The target was 50S ribosomal protein L7ae from Lachnospiraceae: MRIRKLKSMLGIAAKAGKVESGGFCSENCIKSGKAFLVICAENASDRTKKTFKDMCAFRNVTYREVFDKDTLGHVIGKEERTSVAVKDEKIAAVILSLIDVQ

The starting antibody Fv, with its heavy chain (HC) and light chain (LC) each numbered sequentially, was: VH: QVQLLESGAVLARPGTSVKISCKASGFPLTAKGFHWVKQRPGQGLEWIGGNDPSDGEIMYDPKFQGRVTITADTSTSTVFMELSSLRSEDTAVYYCARRAILQLRYWGQGTLVTVSS VL: DIQMTQSPSSLSASVGDRVTITCKASQDISNYLSWYQQKPEKAPKSLIYYGNALQDGVPSRFSGSGSGTDYTLTISSLQPEDFATYYCLQFSKNTLTFGGGTKVEIK

Predicted complex (target, then binder):
């Protein structure tokens, strides 16, 4: 995982208006078909993780768990955040590649 | 488990039309992220058309523009491709594919269309 | 309209060989490129997306590299199950373009 570039890219995505964050907004993004990638905080509750994972699987949205809530919120210029939904395919591809490449 | 099941093989005469289907199972179909790909016997893959995942607008390769219509029925989780004015060079396997993040992630088994007089 | 030139069109190799396949785009595609493997009478299988990201379940002997207009698929040590035809696909424009394909055959 390329952490520094990942944090930077999430910040760029947020500034471009290409993310939704928080449980309600992320869920709406998934259900409306706008989400391409959902990131849930690693320290979110097991119930929250299962909810997002199942919802993403049902909608064919890519799901990952990265960072704690404080970090996930901070990199997008927000307070603590449990989840982030990326609503741009090209940005999601960059972010996902930074998560998965070793 | 995501599966794409295409309709059965078709034998058609030149000048007619064919409509083939691709049914998604294991998840609800969204209007986004579906593409059709042609492969003539012994030849490479050729993109026919598909929808833009951002707005659902359907785009076609110019060489198929005017002869191909791609439609979707979200209530039945089915995507269709209709090819008109069939010619011998339309003899091919036609794949449906589901787009995930900048890749054709899931593929149907292919539908053989044979055009003969 | 983006053209994709894939080379070679075919190659012969032995098990254990390092295999390199290239795709060249007519303009910068910014890593918006994926690679596929196809065996006879089967649907294609996704290997790599975004130029270099390995798809789940794909062996680590496969890798993607490149940038701009020039992209490469590498198989570090060819295995018997890797004899297949390989395709690149560009996603930089609304119309998608496959490369012409590379058939990898037993020497």
């Amino acid at each position: 995982m390329r952490i520094r570039k990942l944090k930077s890219m999430l910040g760029i995505a947020a500034k471009a208006g290409k993310v939704e964050s928080g449980g309600f907004c992320s869920e709406n993004c998934i259900k409306s078909g706008k989400a391409f990638l959902v990131i849930c905080a690693e320290n979110a509750s097991d119930r929250t993780k299962k909810t997002f994972k199942d919802m993403c699987a049902f909608r064919n949205v890519t799901y990952r768990e990265v960072f704690d809530k404080d970090t996930l919120g901070h990199v997008i210029g927000k307070e603590e955040r449990t989840s982030v939904a990326v609503k741009d395919e090209k940005i999601a591809a960059v972010i996902l590649s930074l998560i998965d490449v070793q | 488990q995501v599966q794409l099941l295409e309709s059965g093989a078709v034998l058609a005469r030149p000048g007619t039309s064919v409509k083939i289907s691709c049914k998604a199972s294991g998840f609800p179909l969204t209007a986004k992220g579906f593409h059709w790909v042609k492969q003539r016997p012994g030849q490479g893959l050729e993109w026919i058309g598909g929808n833009d995942p951002s707005d659902g607008e359907i785009m076609y390769d110019p060489k198929f523009q005017g002869r191909v219509t791609i439609t979707a029925d979200t209530s039945t989780s089915t995507v269709f491709m209709e090819l008109s004015s069939l010619r011998s060079e339309d003899t091919a396997v036609y794949y449906c594919a589901r787009r995930a993040i900048l890749q054709l992630r899931y593929w149907g088994q292919g539908t053989l269309v044979t055009v003969s007089s | 309209d983006i053209q994709m030139t894939q080379s070679p069109s075919s190659l012969s190799a032995s098990v254990g060989d390092r295999v390199t396949i290239t795709c060249k785009a007519s303009q910068d595609i910014s890593n918006y490129l994926s690679w596929y493997q196809q065996k006879p009478e089967k649907a294609p299988k996704s290997l790599i997306y975004y130029g270099n990201a390995l798809q789940d379940g794909v062996p680590s002997r496969f890798s993607g590299s490149g940038s701009g207009t020039d992209y490469t698929l590498t198989i570090s040590s060819l295995q018997p199950e890797d004899f297949a035809t390989y395709y690149c696909l560009q996603f930089s424009k609304n119309t998608l373009t496959f490369g012409g394909g590379t058939k990898v055959e037993i020497k």

All structures and changes in binding described here were predicted by computation, and none was measured.

## Candidate 1: HC P28Y, LC Y49R

HC P28, in CDR-H1, rested against target F58, while the framework residue LC Y49 lay against target L96 and hydrogen-bonded to D100. The predicted outcome of replacing them with tyrosine and arginine, respectively, was a gain of affinity, and this candidate became the reference.

HC Y28 touched target F58 and R59 and made a backbone-to-backbone hydrogen bond with F58. LC R49 kept the L96 contact and formed a salt bridge with D100. The broader aromatic surface and new ion pair probably outweighed two like-charge approaches, LC R49 to target R64 and LC D56 to target D100, although neither replacement could be credited alone.

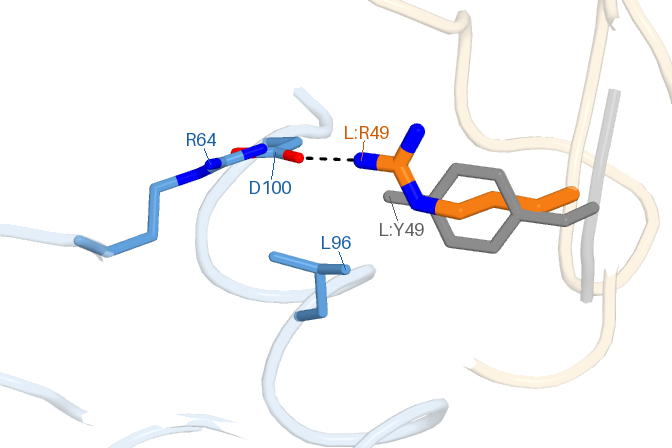
LC Y49R beside target R64, L96 and D100, with the old side chain gray, the new one orange and target residues blue. Throughout, dashed lines are the polar contacts of just the one model drawn; the text counts only contacts that most of the models share.

## Candidate 2: HC F27Y, HC R98Q, LC Y50D

HC F27 lay against target N60, which HC R98 in CDR-H3 only grazed. LC Y50, in CDR-L2, covered target A93, V94 and S97. My read on the prediction for these replacements was a probable loss in affinity, so the reference stood.

Both HC positions kept their contacts. LC D50 left the helical patch for a salt bridge with target K90, and LC A53 lost touch with S97. New hydrogen bonds, from the LC S30 backbone to K90 and from LC R49 to S97, came with relief of both like-charge approaches. These gains may not have repaid the lost aromatic packing, though the HC replacements could also have contributed.

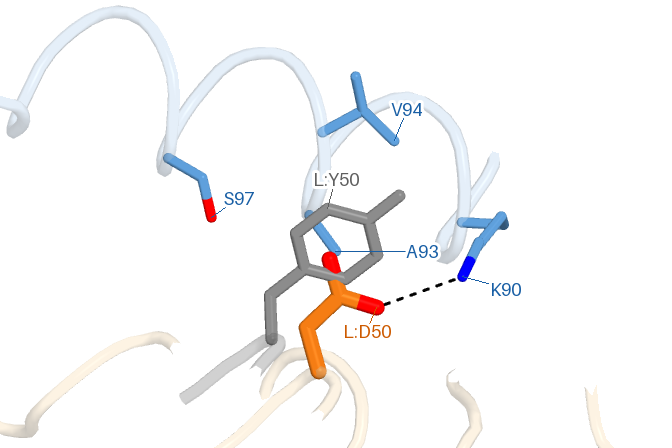
LC Y50D with target K90, A93, V94 and S97.

## Candidate 3: HC Y28D

Aspartate replaced the tyrosine that touched target F58 and R59 and shared a backbone hydrogen bond with F58. Predicted binding weakened relative to the reference, and tyrosine stayed.

The backbone bond survived, but the side-chain packing disappeared, as did the contact of LC A53 with target S97. Despite its complementary charge, aspartate formed no salt bridge with R59. This suggested that the position benefited from a large surface that could cover its neighbors.

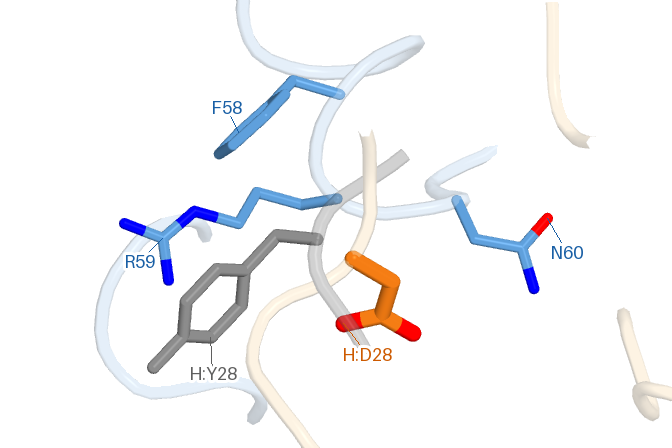
HC Y28D with target F58, R59 and N60.

## Candidate 4: HC R98E

This replacement reversed the charge of a residue that only brushed target N60. Our model estimated that it greatly diminished binding, and it was dropped.

The complex could not be placed with confidence, so there were no new contacts to interpret. The light touch on N60 hardly explained so large an effect. An arginine at the base of CDR-H3 often supports the loop's shape, and glutamate may have disturbed that role.

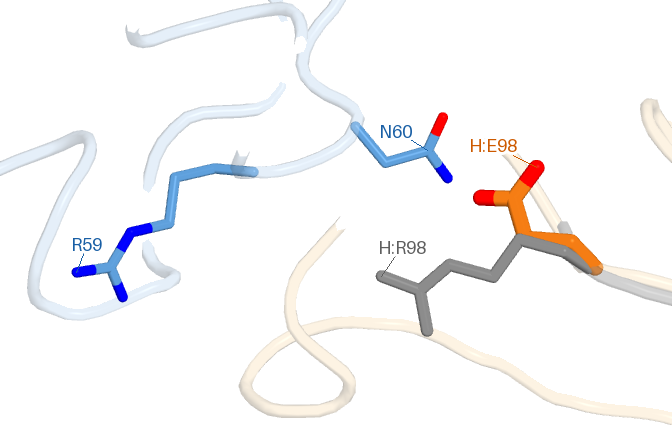
HC R98E laid onto the reference pose, with target R59 and N60.

## Candidate 5: HC P53W, HC R98N, HC R99N

HC P53, in CDR-H2, sat against target F36. In CDR-H3, HC R98 grazed target N60 and HC R99 formed a salt bridge with target E89. The predicted outcome for this set was a loss of affinity, leaving the reference in place.

HC W53 reached both F36 and E89, and HC N98 hydrogen-bonded to N60. HC N99 made a hydrogen bond to E89 and another, through backbone, to N60. Trading the salt bridge for neutral bonds was a plausible cost, but its share could not be separated from those of the other replacements.

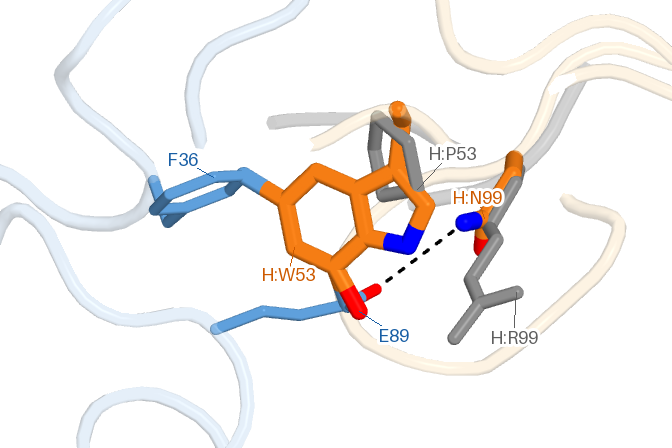
HC P53W and HC R99N with target F36 and E89.

## Candidate 6: HC S54D

HC S54, in CDR-H2, made only glancing contact with target F36. I read the prediction for aspartate here as a likely loss in affinity, and serine was kept.

The contact remained just as faint, so it did not explain the result. One possibility was that a carboxylate near an aromatic ring gave up some hydration without gaining a partner.

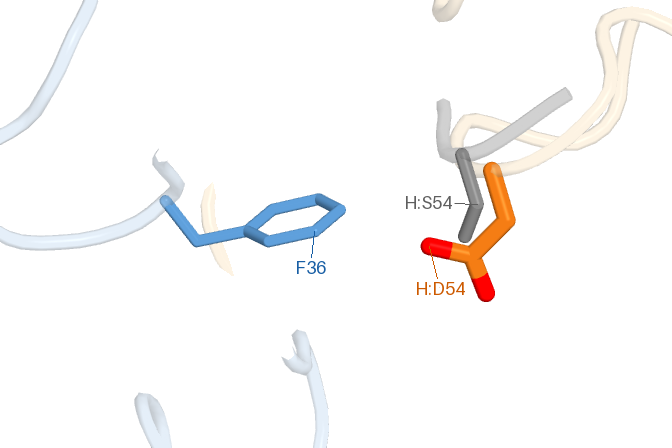
HC S54D with target F36.

## Candidate 7: LC Y32W

Tryptophan enlarged the CDR-L1 ring that lay against target K90. The computed binding call was weaker than the reference, so the replacement was set aside.

LC W32 kept K90 and also reached target V94. An extra contact therefore did not guarantee a better prediction. The bulkier indole may have fitted less comfortably, although the contacts showed no specific penalty.

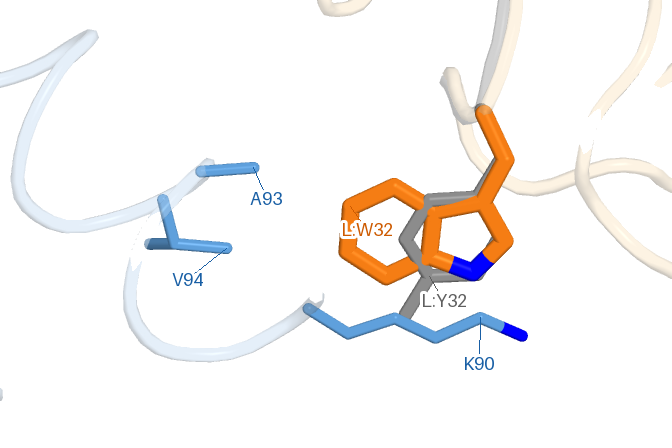
LC Y32W with target K90, A93 and V94.

## Candidate 8: LC Y50R

Arginine replaced the ring covering target A93, V94 and S97. Our model estimated that binding fell sharply, and the reference was retained.

No reliable bound arrangement emerged. A charged, flexible side chain was probably a poor cover for this largely nonpolar helical surface, with target K90 nearby. Aspartate had also appeared here in a losing candidate, consistent with a preference for an uncharged ring.

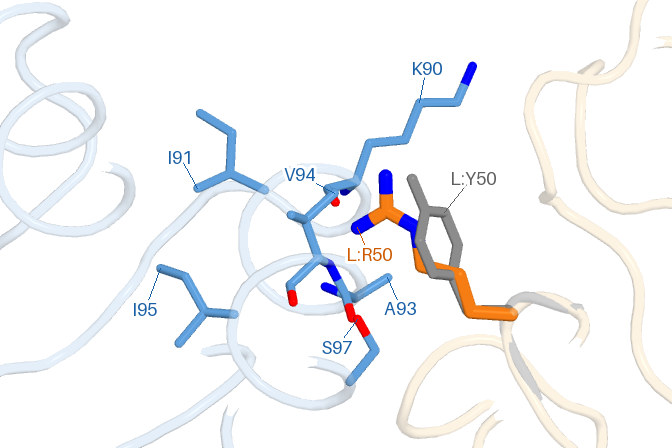
LC Y50R laid onto the reference pose, with target K90, I91, A93, V94, I95 and S97.

## Candidate 9: HC F27E, HC R99I, LC N52G

HC F27 leaned on target N60, HC R99 paired with target E89, and LC N52 in CDR-L2 skimmed target S97. The predicted outcome was a large loss of affinity, and none of the replacements was kept.

The binding geometry became uncertain. The candidate had swapped a ring for a charge, removed a salt bridge and introduced a flexible glycine. Any of these could have unsettled the interface.

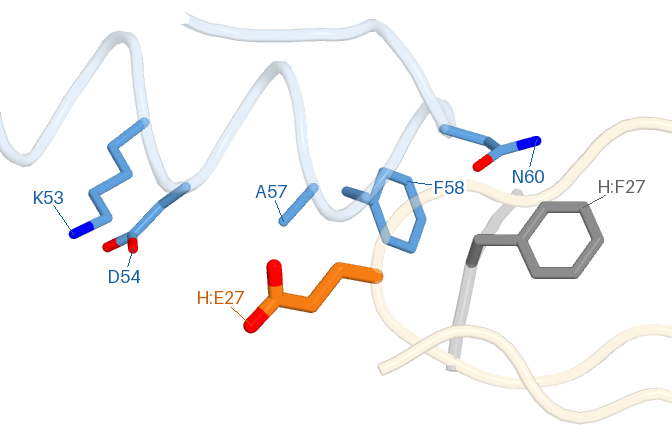
HC F27E laid onto the reference pose, with target K53, D54, A57, F58 and N60.

## Candidate 10: HC S54F

Phenylalanine replaced the serine at the edge of target F36. My read on this prediction was probably no real difference, so the reference did not change.

HC F54 settled against target K34 and F36. The position evidently had room for a ring, but the added packing may have been too exposed to help much. Together with candidate 6, this suggested that bulk was better tolerated here than negative charge.

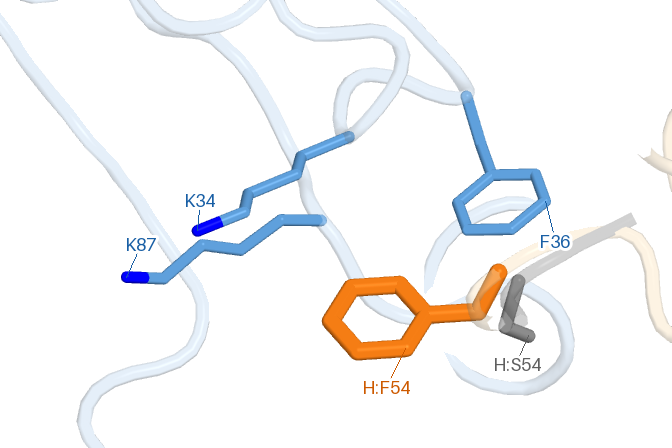
HC S54F with target K34, F36 and K87.

## Candidate 11: HC I58L

HC I58, in CDR-H2, had no persistent contact with the target, and leucine merely moved its branch point. Predicted binding improved relative to the reference, and this candidate took its place.

HC L58 made no lasting target contact either, so the interface offered no explanation. An indirect effect on loop shape or packing within the antibody was possible.

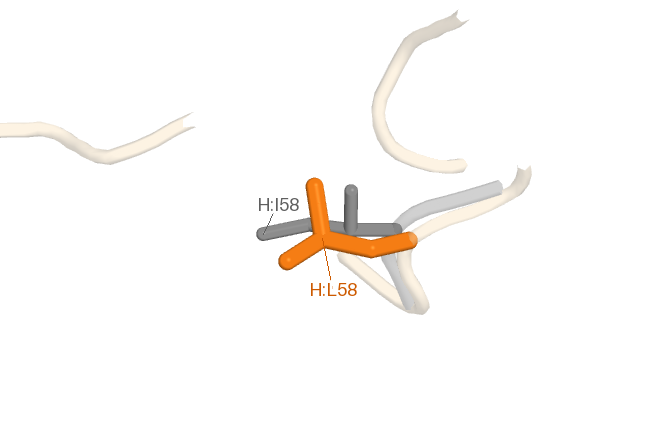
HC I58L, with no target residue close enough to be drawn.

## Candidate 12: HC R99S, HC I101V, LC Y32F

HC R99 held the salt bridge to target E89, and LC Y32 lay against target K90. HC I101, in CDR-H3, nestled among target F36, T62, A92 and A93. Our model estimated that these replacements severely diminished binding, and they were discarded.

The model found no dependable placement. Serine could not supply arginine's charge or reach, and valine may have underfilled the mostly hydrophobic site, but this combination alone could not assign the cost.

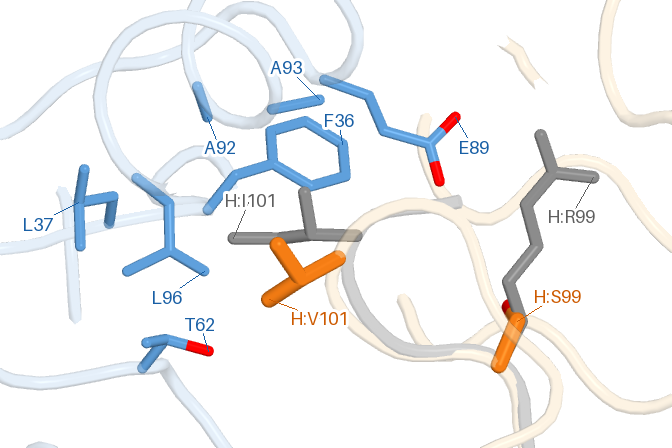
HC I101V and HC R99S laid onto the reference pose, with target F36, L37, T62, E89, A92, A93 and L96.

## Candidate 13: LC Y32F

This replacement, now tried alone, removed the hydroxyl from the ring beside target K90. The predicted outcome was essentially no change in affinity, and tyrosine remained in the reference.

LC F32 preserved the K90 contact. A six-membered ring thus seemed sufficient, with the hydroxyl dispensable and tryptophan less suitable. The result also pointed toward the HC replacements as the likelier source of the loss in candidate 12.

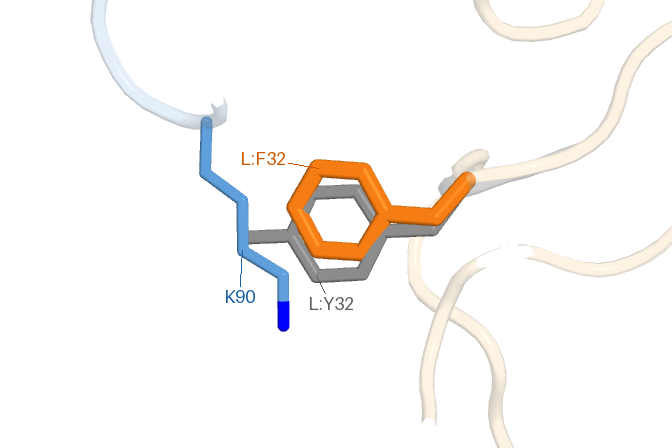
LC Y32F with target K90.

## Candidate 14: HC I101P, HC L102T

HC I101 occupied the site formed by target F36, T62, A92 and A93. Its neighbor HC L102 touched target E89, K90 and A93 and made a backbone hydrogen bond to E89. I read the prediction for this pair as a probable steep loss in affinity, and the reference stood.

No trustworthy complex was obtained. Proline restricts the backbone, while threonine is shorter and more polar than leucine, so together they likely spoiled the hydrophobic tip of CDR-H3.

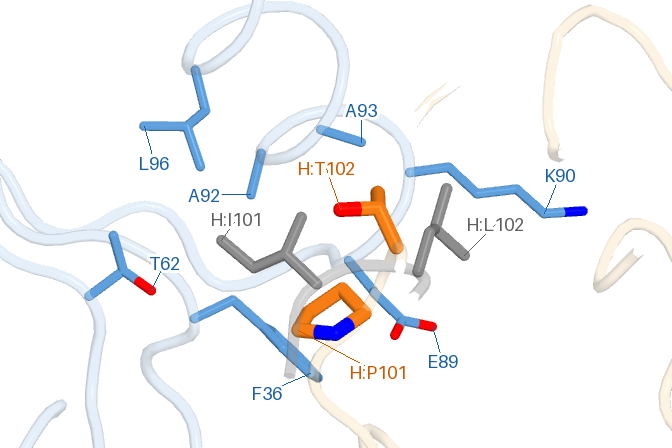
HC I101P and HC L102T laid onto the reference pose, with target F36, T62, E89, K90, A92, A93 and L96.

## Candidate 15: HC S54Q, HC A100I, LC A53V

HC S54 grazed target F36, HC A100 in CDR-H3 brushed target E89, and LC A53 in CDR-L2 no longer held a steady target contact. The computed binding call was greatly improved relative to the reference, and all three replacements were carried forward.

HC Q54 lay against F36 and hydrogen-bonded to the backbone of target K87, while adjacent HC P53 gained contact with E89. HC I100 lightly touched target N60 and T62, and LC V53 reached target S97. Longer or bulkier neutral side chains may have closed gaps around the existing anchors, though no replacement was isolated.

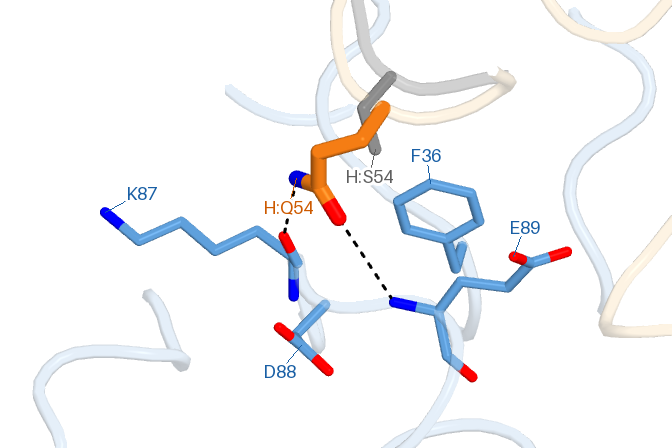
HC S54Q with target F36, K87, D88 and E89.

## Candidate 16: HC R99N

Asparagine replaced the arginine paired with target E89, this time with no accompanying change. Our model estimated that it strongly diminished binding, so arginine stayed.

The bound arrangement was too uncertain to describe. Asparagine had hydrogen-bonded to E89 in the different background of candidate 5, but that candidate had also lost ground, as had those carrying isoleucine or serine here. The simplest inference was that E89 favored a long, positively charged partner.

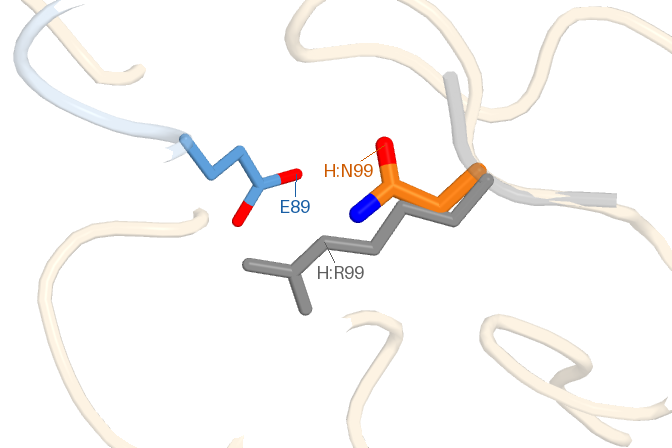
HC R99N laid onto the reference pose, with target E89.

## Candidate 17: HC L102F, LC R49E

HC L102 contacted target E89, K90 and A93, with a backbone hydrogen bond to E89. LC R49 formed a salt bridge with target D100 while sitting near target R64. The predicted outcome of both replacements together was a large loss of affinity, and the reference was unchanged.

No convincing pose resulted. Glutamate might have suited R64 but would have faced a like charge at D100, and phenylalanine may have crowded the site that leucine filled. Their separate effects remained unknown.

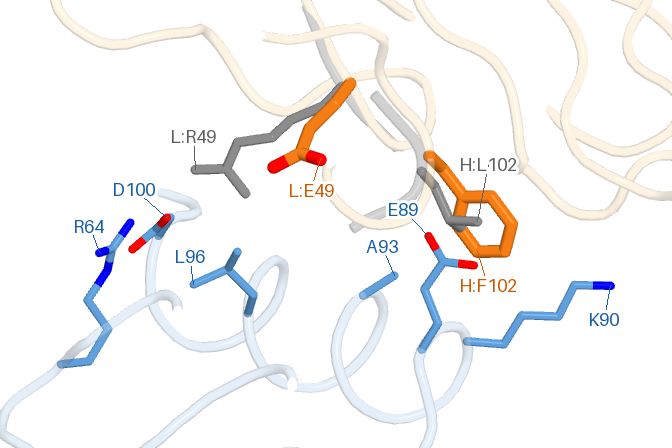
HC L102F and LC R49E laid onto the reference pose, with target R64, E89, K90, A93, L96 and D100.

## The final design and the target's preferences

Candidate 15 was the best design overall: VH: QVQLLESGAVLARPGTSVKISCKASGFYLTAKGFHWVKQRPGQGLEWIGGNDPQDGELMYDPKFQGRVTITADTSTSTVFMELSSLRSEDTAVYYCARRIILQLRYWGQGTLVTVSS VL: DIQMTQSPSSLSASVGDRVTITCKASQDISNYLSWYQQKPEKAPKSLIRYGNVLQDGVPSRFSGSGSGTDYTLTISSLQPEDFATYYCLQFSKNTLTFGGGTKVEIK

It carried HC P28Y, S54Q, I58L and A100I with LC Y49R and A53V. Its modelled interface was confident, and its predicted binding was far better than that of the starting antibody.

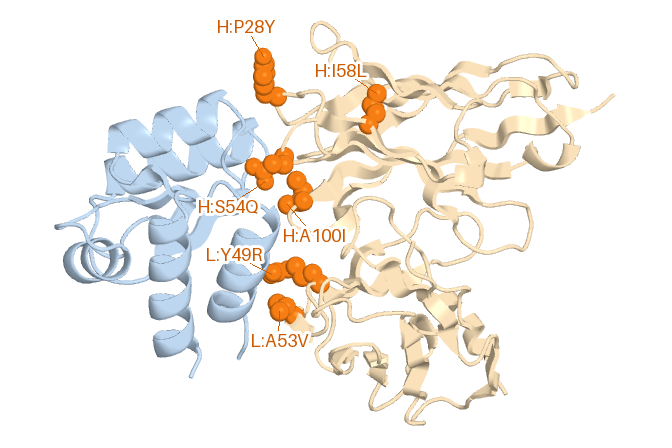
The whole final complex, with the target pale blue, the binder pale orange and side chains that differ from the start as orange spheres.

The predictions favored a hydrophobic CDR-H3 tip, with HC I101 and L102 against the surface around target F36, A92 and A93. They favored arginine at HC 99 for target E89 and, with less direct evidence, at LC 49 for D100. HC R98, which hydrogen-bonded to target N60 in the final model, was also worth keeping.

Around that core, the predictions favored aromatic rings: HC Y28 on target F58 and R59, LC Y50 on V94 and S97, and tyrosine or phenylalanine at LC 32 on K90. Neutral HC Q54, HC I100 and LC V53 were favored as a group, and HC L58 for reasons the contacts did not reveal.

The predictions argued against acidic residues at HC 28, 54 and 98, charge at LC 50, tryptophan at LC 32 and removal of the arginine facing target E89. Every candidate that altered HC I101 or L102 also fared much worse, although always with more than one replacement present.